The target is an ACB domain-containing protein: MSEEISAQLKNEFNETSELAKSLPIGVTNQEKLQLYAHFKQANEGDINTDRPGMMDFAGKAKWDEWNKLKGMSKQAAMEKYIQVYKDLKAKYVKD

The starting design is an 88-residue minibinder: SRKELYALVEAVYDLIMQLMRLKQQIDDEELTQAVDRLYNQSYEFVKEVAAMEKNNEDEKIEALKQKGEALLAEMETVLAKIQAKINQ

Modelled complex:
């Protein structure tokens, strides 16, 4: 199946990525990595770079989280990104 | 030796990433905070090893090995506590 991404989903994904910039400082590193990984999968698809070296702790963490999403379609990654953001908003941002 | 230090760097990274995954399966503030603290310590440890390598500071190898071993021991204690919580 080809990846079919509606204009509505693309718009929601883009709006969500802008809103994610305003998440409060309390968001953990793991939660930020989940957003990062789904963002990369949504925009670039499967990871296509080599795993960073032993001394690049941050780079390895990002690579490993993106690599876990291998095989996820760009559409599914956009949907998951939006859901991850909504969960974080509910957890860290009071209405 | 340097080989042993690099093995510790790899072991520290692997274990802290395992802890980061497993903490999501429990609802325990103390253990979650312990994992977050260990994540920061692991990051700083690897940064120190990288600096030692870049600056050719071979005299620091044994001190860094001791630090890595202590860090792994702490992480193994926290791992056991998390696994006990998951199995309850």
């Amino acid at each position: 199946m080809s990846e079919e991404i509606s204009a509505q989903l693309k718009n929601e994904f883009n709006e969500t990525s802008e809103l994610a910039k305003s998440l409060p400082i309390g968001v953990t590193n793991q939660e930020k990595l989940q957003l990062y990984a789904h963002f990369k999968q949504a925009n670039e698809g499967d990871i296509n770079t080599d795993r960073p070296g032993m001394m690049d702790f941050a780079g390895k963490a990002k690579w490993d989280e993106w690599n876990k999403l291998k095989g996820m379609s760009k559409q599914a990654a956009m949907e998951k990104y939006i859901q991850v953001y909504k969960d974080l908003k509910a957890k860290y941002v009071k209405d | 030796s340097r080989k042993e230090l690099y093995a510790l760097v790899e072991a520290v990274y692997d274990l802290i990433m395992q802890l980061m995954r497993l903490k999501q399966q429990i609802d325990d503030e103390e253990l979650t905070q312990a994992v977050d603290r260990l994540y920061n310590q692991s990051y700083e440890f690897v940064k120190e090893v990288a600096a030692m390598e870049k600056n050719n500071e071979d005299e620091k190898i044994e001190a860094l090995k001791q630090k890595g071993e202590a860090l792994l021991a702490e992480m193994e204690t926290v791992l056991a506590k998390i696994q006990a919580k998951i199995n309850q």

The site combines the target's loop residues M54 and M55 with a helical surface that includes F57, K60, A61 and D64 and extends to N29 and Q30. The binder meets it with helices 1 and 2. All structures and outcomes here are computed predictions, and none has been measured. Substitutions are always in the binder, and each step is compared with the baseline, the best design so far.

## Step 1

E10P + Y13H + A50L scores far below the baseline. The variant has no reliable predicted pose. In the baseline, helix 1's E10 packs on target M54 and forms a salt bridge with K60, Y13 packs and hydrogen-bonds around target K60 and A61, and helix 2's A50 touches target M55. Proline probably disturbs the helix and histidine has less reach than tyrosine, but the effects cannot be separated.

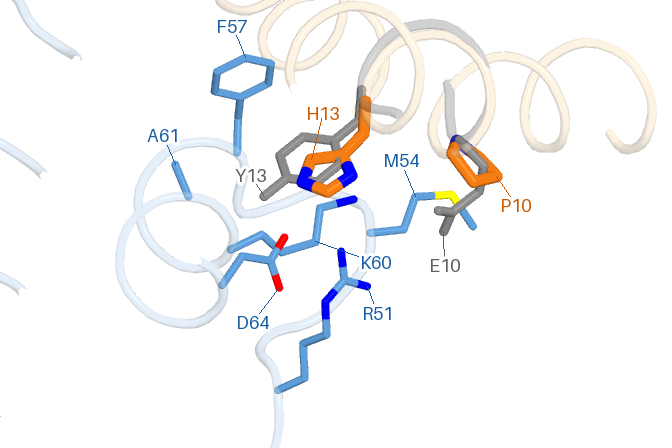
Y13H and E10P overlaid on the earlier pose near target M54, K60 and D64, with old side chains gray, new ones orange and target residues blue. Throughout, dashed lines are the polar contacts of just the one model drawn; the text counts only contacts that most of the models share.

## Step 2

V46S scores below the baseline. Valine on helix 2 packs against target M55 and F57, whereas the serine variant cannot be placed with confidence. A small hydroxyl side chain likely offers too little surface to these nonpolar neighbors.

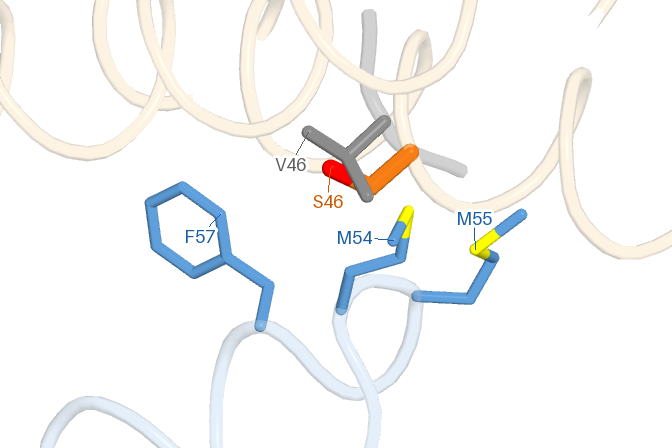
V46S beside target M54, M55 and F57.

## Step 3

Y6W + E10V falls far below the baseline. Both helix 1 positions originally touch target M54, with Y6 also reaching M55, and the new binding mode is uncertain. The larger ring may fit poorly, or valine, uncharged and less comfortable in a helix, may be responsible.

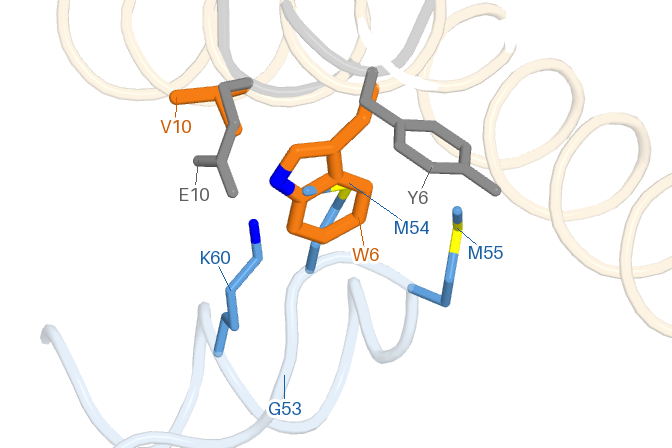
Y6W and E10V overlaid on the earlier pose, near target M54, M55 and K60.

## Step 4

Y6F scores about level with the baseline and is not kept. Phenylalanine lies against target M54 and M55 just as tyrosine does, suggesting that the ring supplies the contact and the hydroxyl adds little.

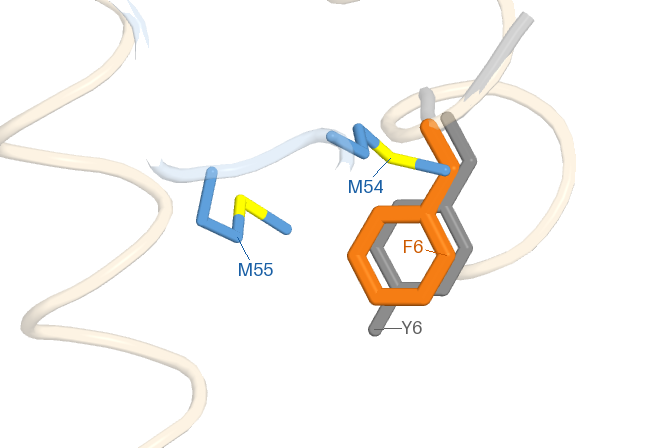
Y6F next to target M54 and M55.

## Step 5

With Y43A + V46H, the design roughly ties the baseline, which stays in place. On helix 2, alanine still touches target F57, and histidine keeps valine's contacts with target M55 and F57. Binder V9 also gains packing on M55. Histidine's ring may provide surface that serine lacks, although the two substitutions could be offsetting each other.

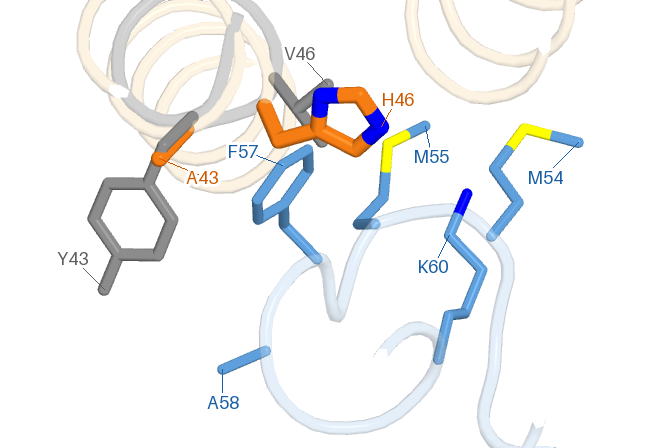
V46H and Y43A with target M55, F57 and A58.

## Step 6

V49L scores below the baseline. Both side chains pack on target M55 from helix 2. Binder E53 gains contact with M55, while binder E10 loses its packing on target M54. The longer leucine may nudge the fit around the methionine loop.

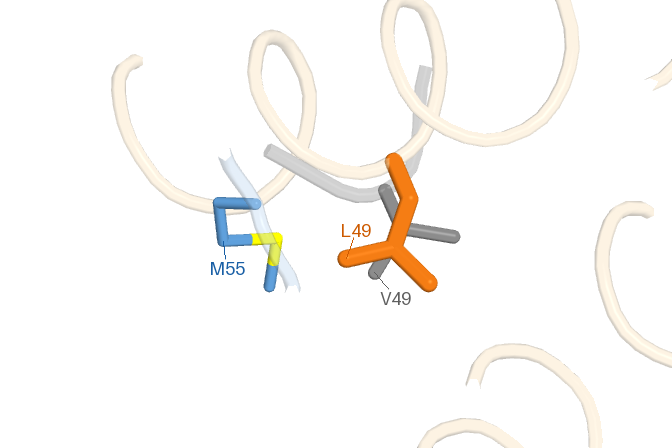
V49L beside target M55.

## Step 7

Y43A + K47D scores above the baseline and replaces it. Position 43 still packs on target F57, and neither residue at 47 makes a steady target contact. Binder M20 now packs on target N29, and binder N40 hydrogen-bonds to it, while the salt bridge from binder E10 to target K60 disappears. Removing the tyrosine may let helix 2 settle differently, but the charge reversal could also contribute.

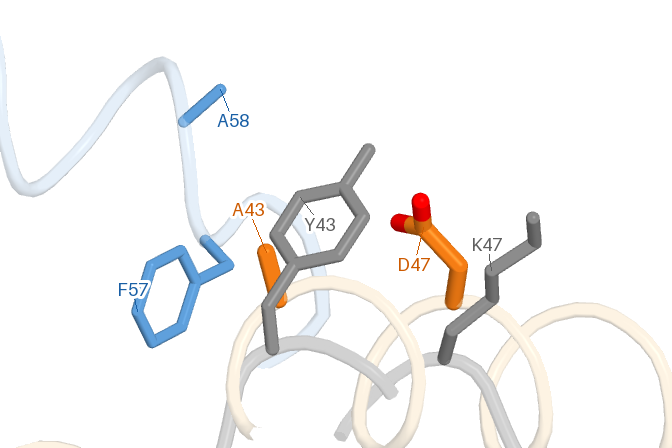
Y43A and K47D near target F57 and A58.

## Step 8

A43D scores far below the new baseline. Alanine's methyl group rests against target F57, and with aspartate there is no dependable pose. Pressing a carboxylate against a nonpolar ring probably costs it water without offering a polar partner.

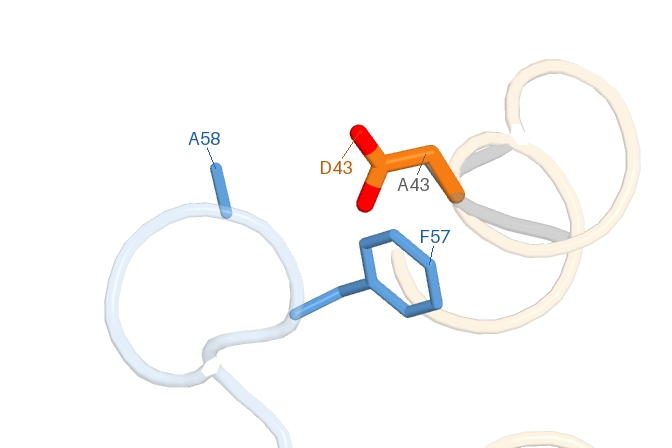
A43D overlaid on the earlier pose, beside target F57 and A58.

## Step 9

L19P + A43D also lands far below the baseline. The binder's placement is again unresolved. L19 has no steady target contact, though proline could distort helix 1. Since A43D alone already causes a large drop, the proline's own effect is unknown.

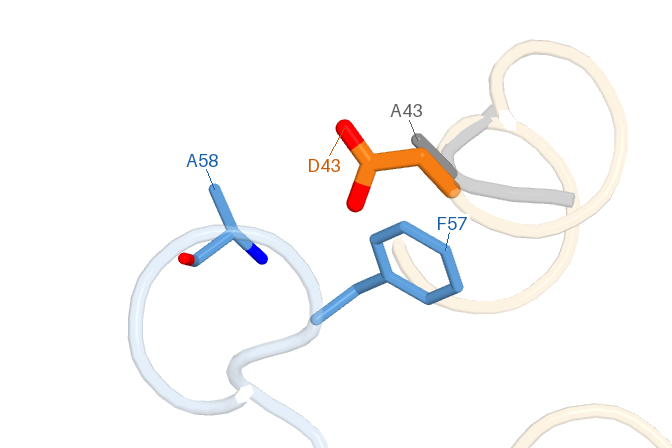
A43D overlaid on the earlier pose, with target F57 and A58.

## Step 10

For I16E + S42D + A43F, the result is far below the baseline. All the original residues pack on target F57, I16 from helix 1 and the others from helix 2, and no trustworthy pose remains. Surrounding that ring with acids is a plausible cause, though the added phenylalanine may share the blame.

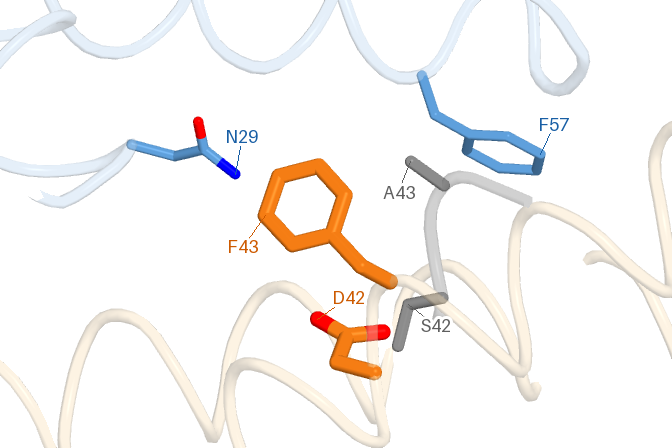
A43F and S42D near target N29 and F57.

## Step 11

A43M scores far below the baseline. Alanine's contact with target F57 gives way to an uncertain pose, even though methionine is nonpolar. Size alone is a poor explanation, because the starting design accommodates tyrosine here. The contacts leave this result unexplained.

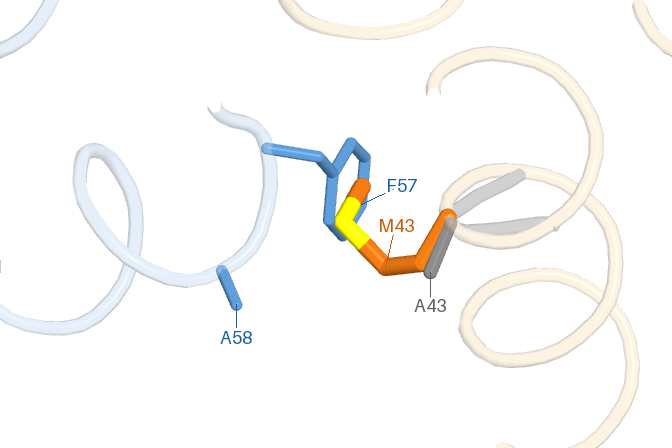
A43M overlaid on the earlier pose, next to target F57 and A58.

## Step 12

S42T scores above the baseline and is carried forward. Like serine, threonine packs on target F57, while binder M20 loses its contact with target N29. The extra methyl group may fit the ring more closely, though no new contact confirms this.

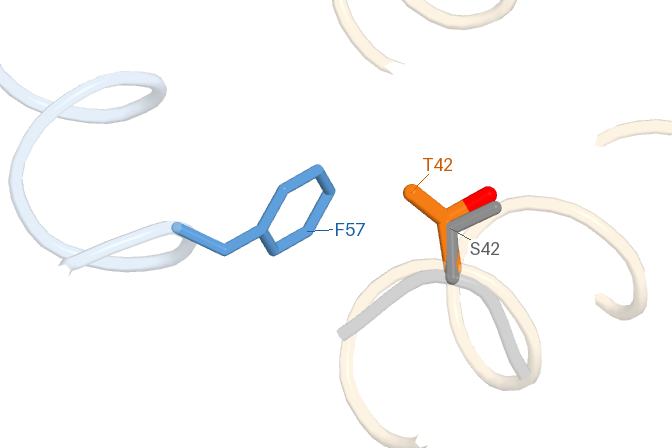
S42T beside target F57.

## Step 13

D28S + Y39F + T42S scores above the baseline and takes its place. Binder position 28 lies in a loop, with no steady target contact before or after. On helix 2, F39 keeps tyrosine's packing against target N29, L33, F57 and A61, and the restored S42 still touches F57. Dropping the tyrosine hydroxyl may suit this largely nonpolar patch, but the contacts do not reveal which substitution helps.

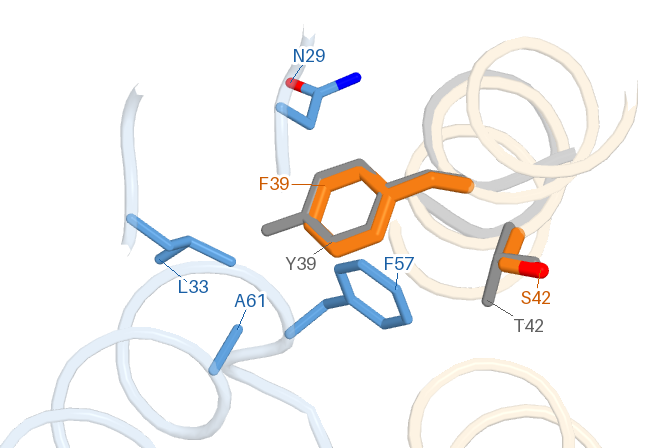
Y39F and T42S with target N29, L33, F57 and A61.

## Step 14

M20L + F39V drops far below the baseline. M20, on helix 1, packs on target Q30 and L33 and makes a backbone hydrogen bond with Q30, whereas leucine only grazes Q30. V39 keeps none of the phenylalanine's steady contacts.

The binder shifts, bringing its V9 and V12 onto target F57. Binder Y13 leaves target A61, and binder D36 loses its packing on target T28 and its bond to the N29 backbone. The shorter side chains probably leave this end of the interface underfilled.

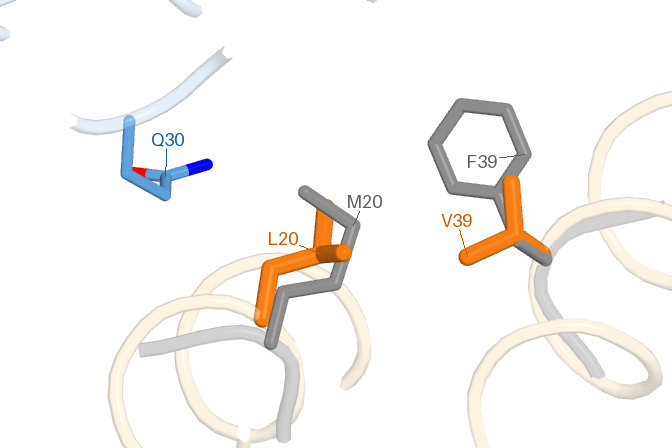
F39V and M20L near target Q30, with the old binder overlaid on the new pose.

## Step 15

D36V scores below the baseline. From helix 2, aspartate packs on target T28 and hydrogen-bonds to both the backbone and side chain of target N29. Valine keeps the packing but cannot make those bonds, and binder F39 loses contact with target A61. This edge of the site appears to favor a polar anchor.

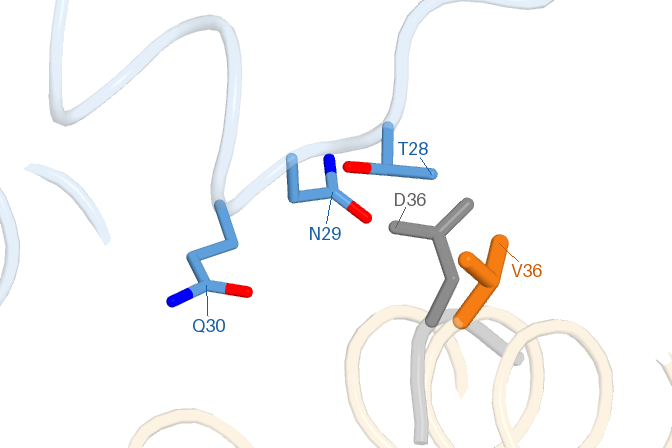
D36V near target T28, N29 and Q30.

## Step 16

Y13V scores far below the baseline. Tyrosine packs on target F57, K60 and A61, and hydrogen-bonds to D64 and the backbone of K60 and A61. With valine, the model finds no convincing pose. A short side chain with neither ring nor hydroxyl presumably cannot replace that network.

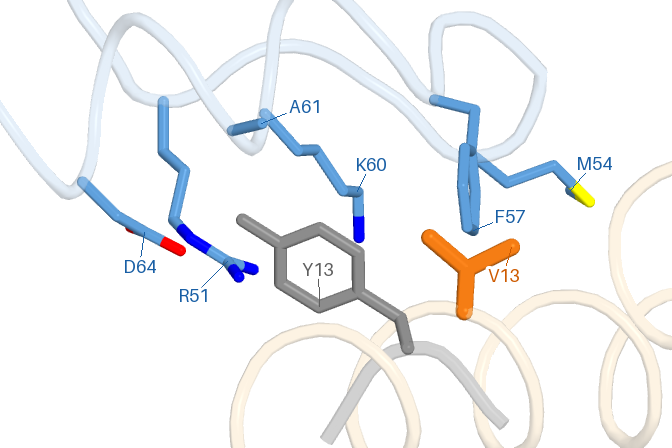
Y13V overlaid on the earlier pose, among target F57, K60, A61 and D64.

## Step 17

Y6E + M17T + F39Y comes out far below the baseline. The original residues cover target M54 and M55 (Y6), A61 (M17) and the patch around L33 and F57 (F39), and the variant's position is uncertain. Tyrosine at 39 is tolerated in earlier baselines, so suspicion falls mainly on the charge at 6 and the shorter, polar residue at 17, though neither is tested alone.

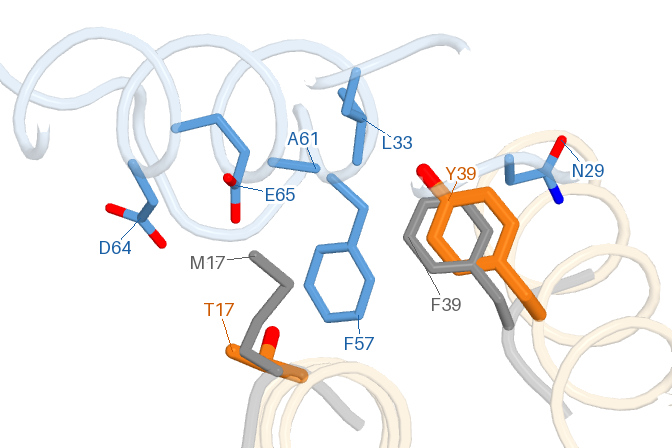
F39Y and M17T near target L33, F57 and A61.

## The resulting design

The best design overall comes from step 13: SRKELYALVEAVYDLIMQLMRLKQQIDSEELTQAVDRLFNQSAEFVDEVAAMEKNNEDEKIEALKQKGEALLAEMETVLAKIQAKINQ

It carries D28S + Y39F + Y43A + K47D, with position 42 back at serine. It scores far above the starting design, and its interface is predicted with confidence.

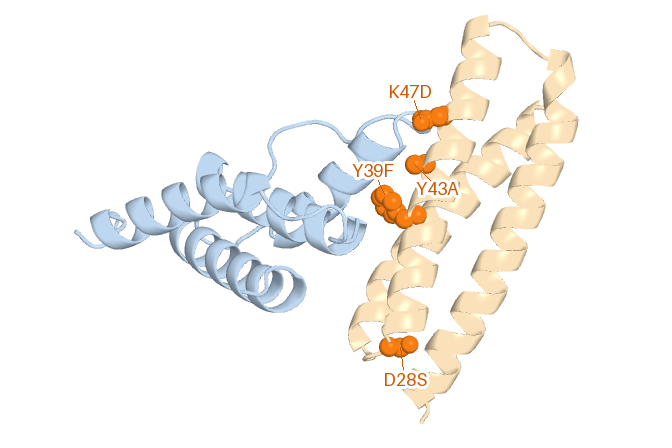
The whole final complex, with the target pale blue, the binder pale orange and side chains that differ from the start as orange spheres.

## What this target wants

The predictions favor an uncharged, mostly nonpolar enclosure for target F57, built from binder Y13, I16, F39, S42, A43 and V46. Tyrosine at 13 combines packing with hydrogen bonds, and an aromatic ring at 39 reaches across to target N29, L33 and A61. Serine or threonine suits 42, and the highest-scoring designs have alanine at 43.

At the target's M54 and M55, the favored binder has tyrosine or phenylalanine at 6 and compact nonpolar residues at 9, 46, 49 and 50. Binder E10 packs here too, but its salt bridge appears dispensable. At the other end, the models favor polar partners for target N29, supplied by binder D36 and N40, with binder M20 and Q24 against target Q30.

The predictions argue against valine at binder positions 13 or 36, aspartate or methionine at 43, serine at 46 and leucine at 49. Helix prolines, further acids facing the nonpolar patches, and shortening both 20 and 39 also look unfavorable, though that evidence comes only from combined substitutions.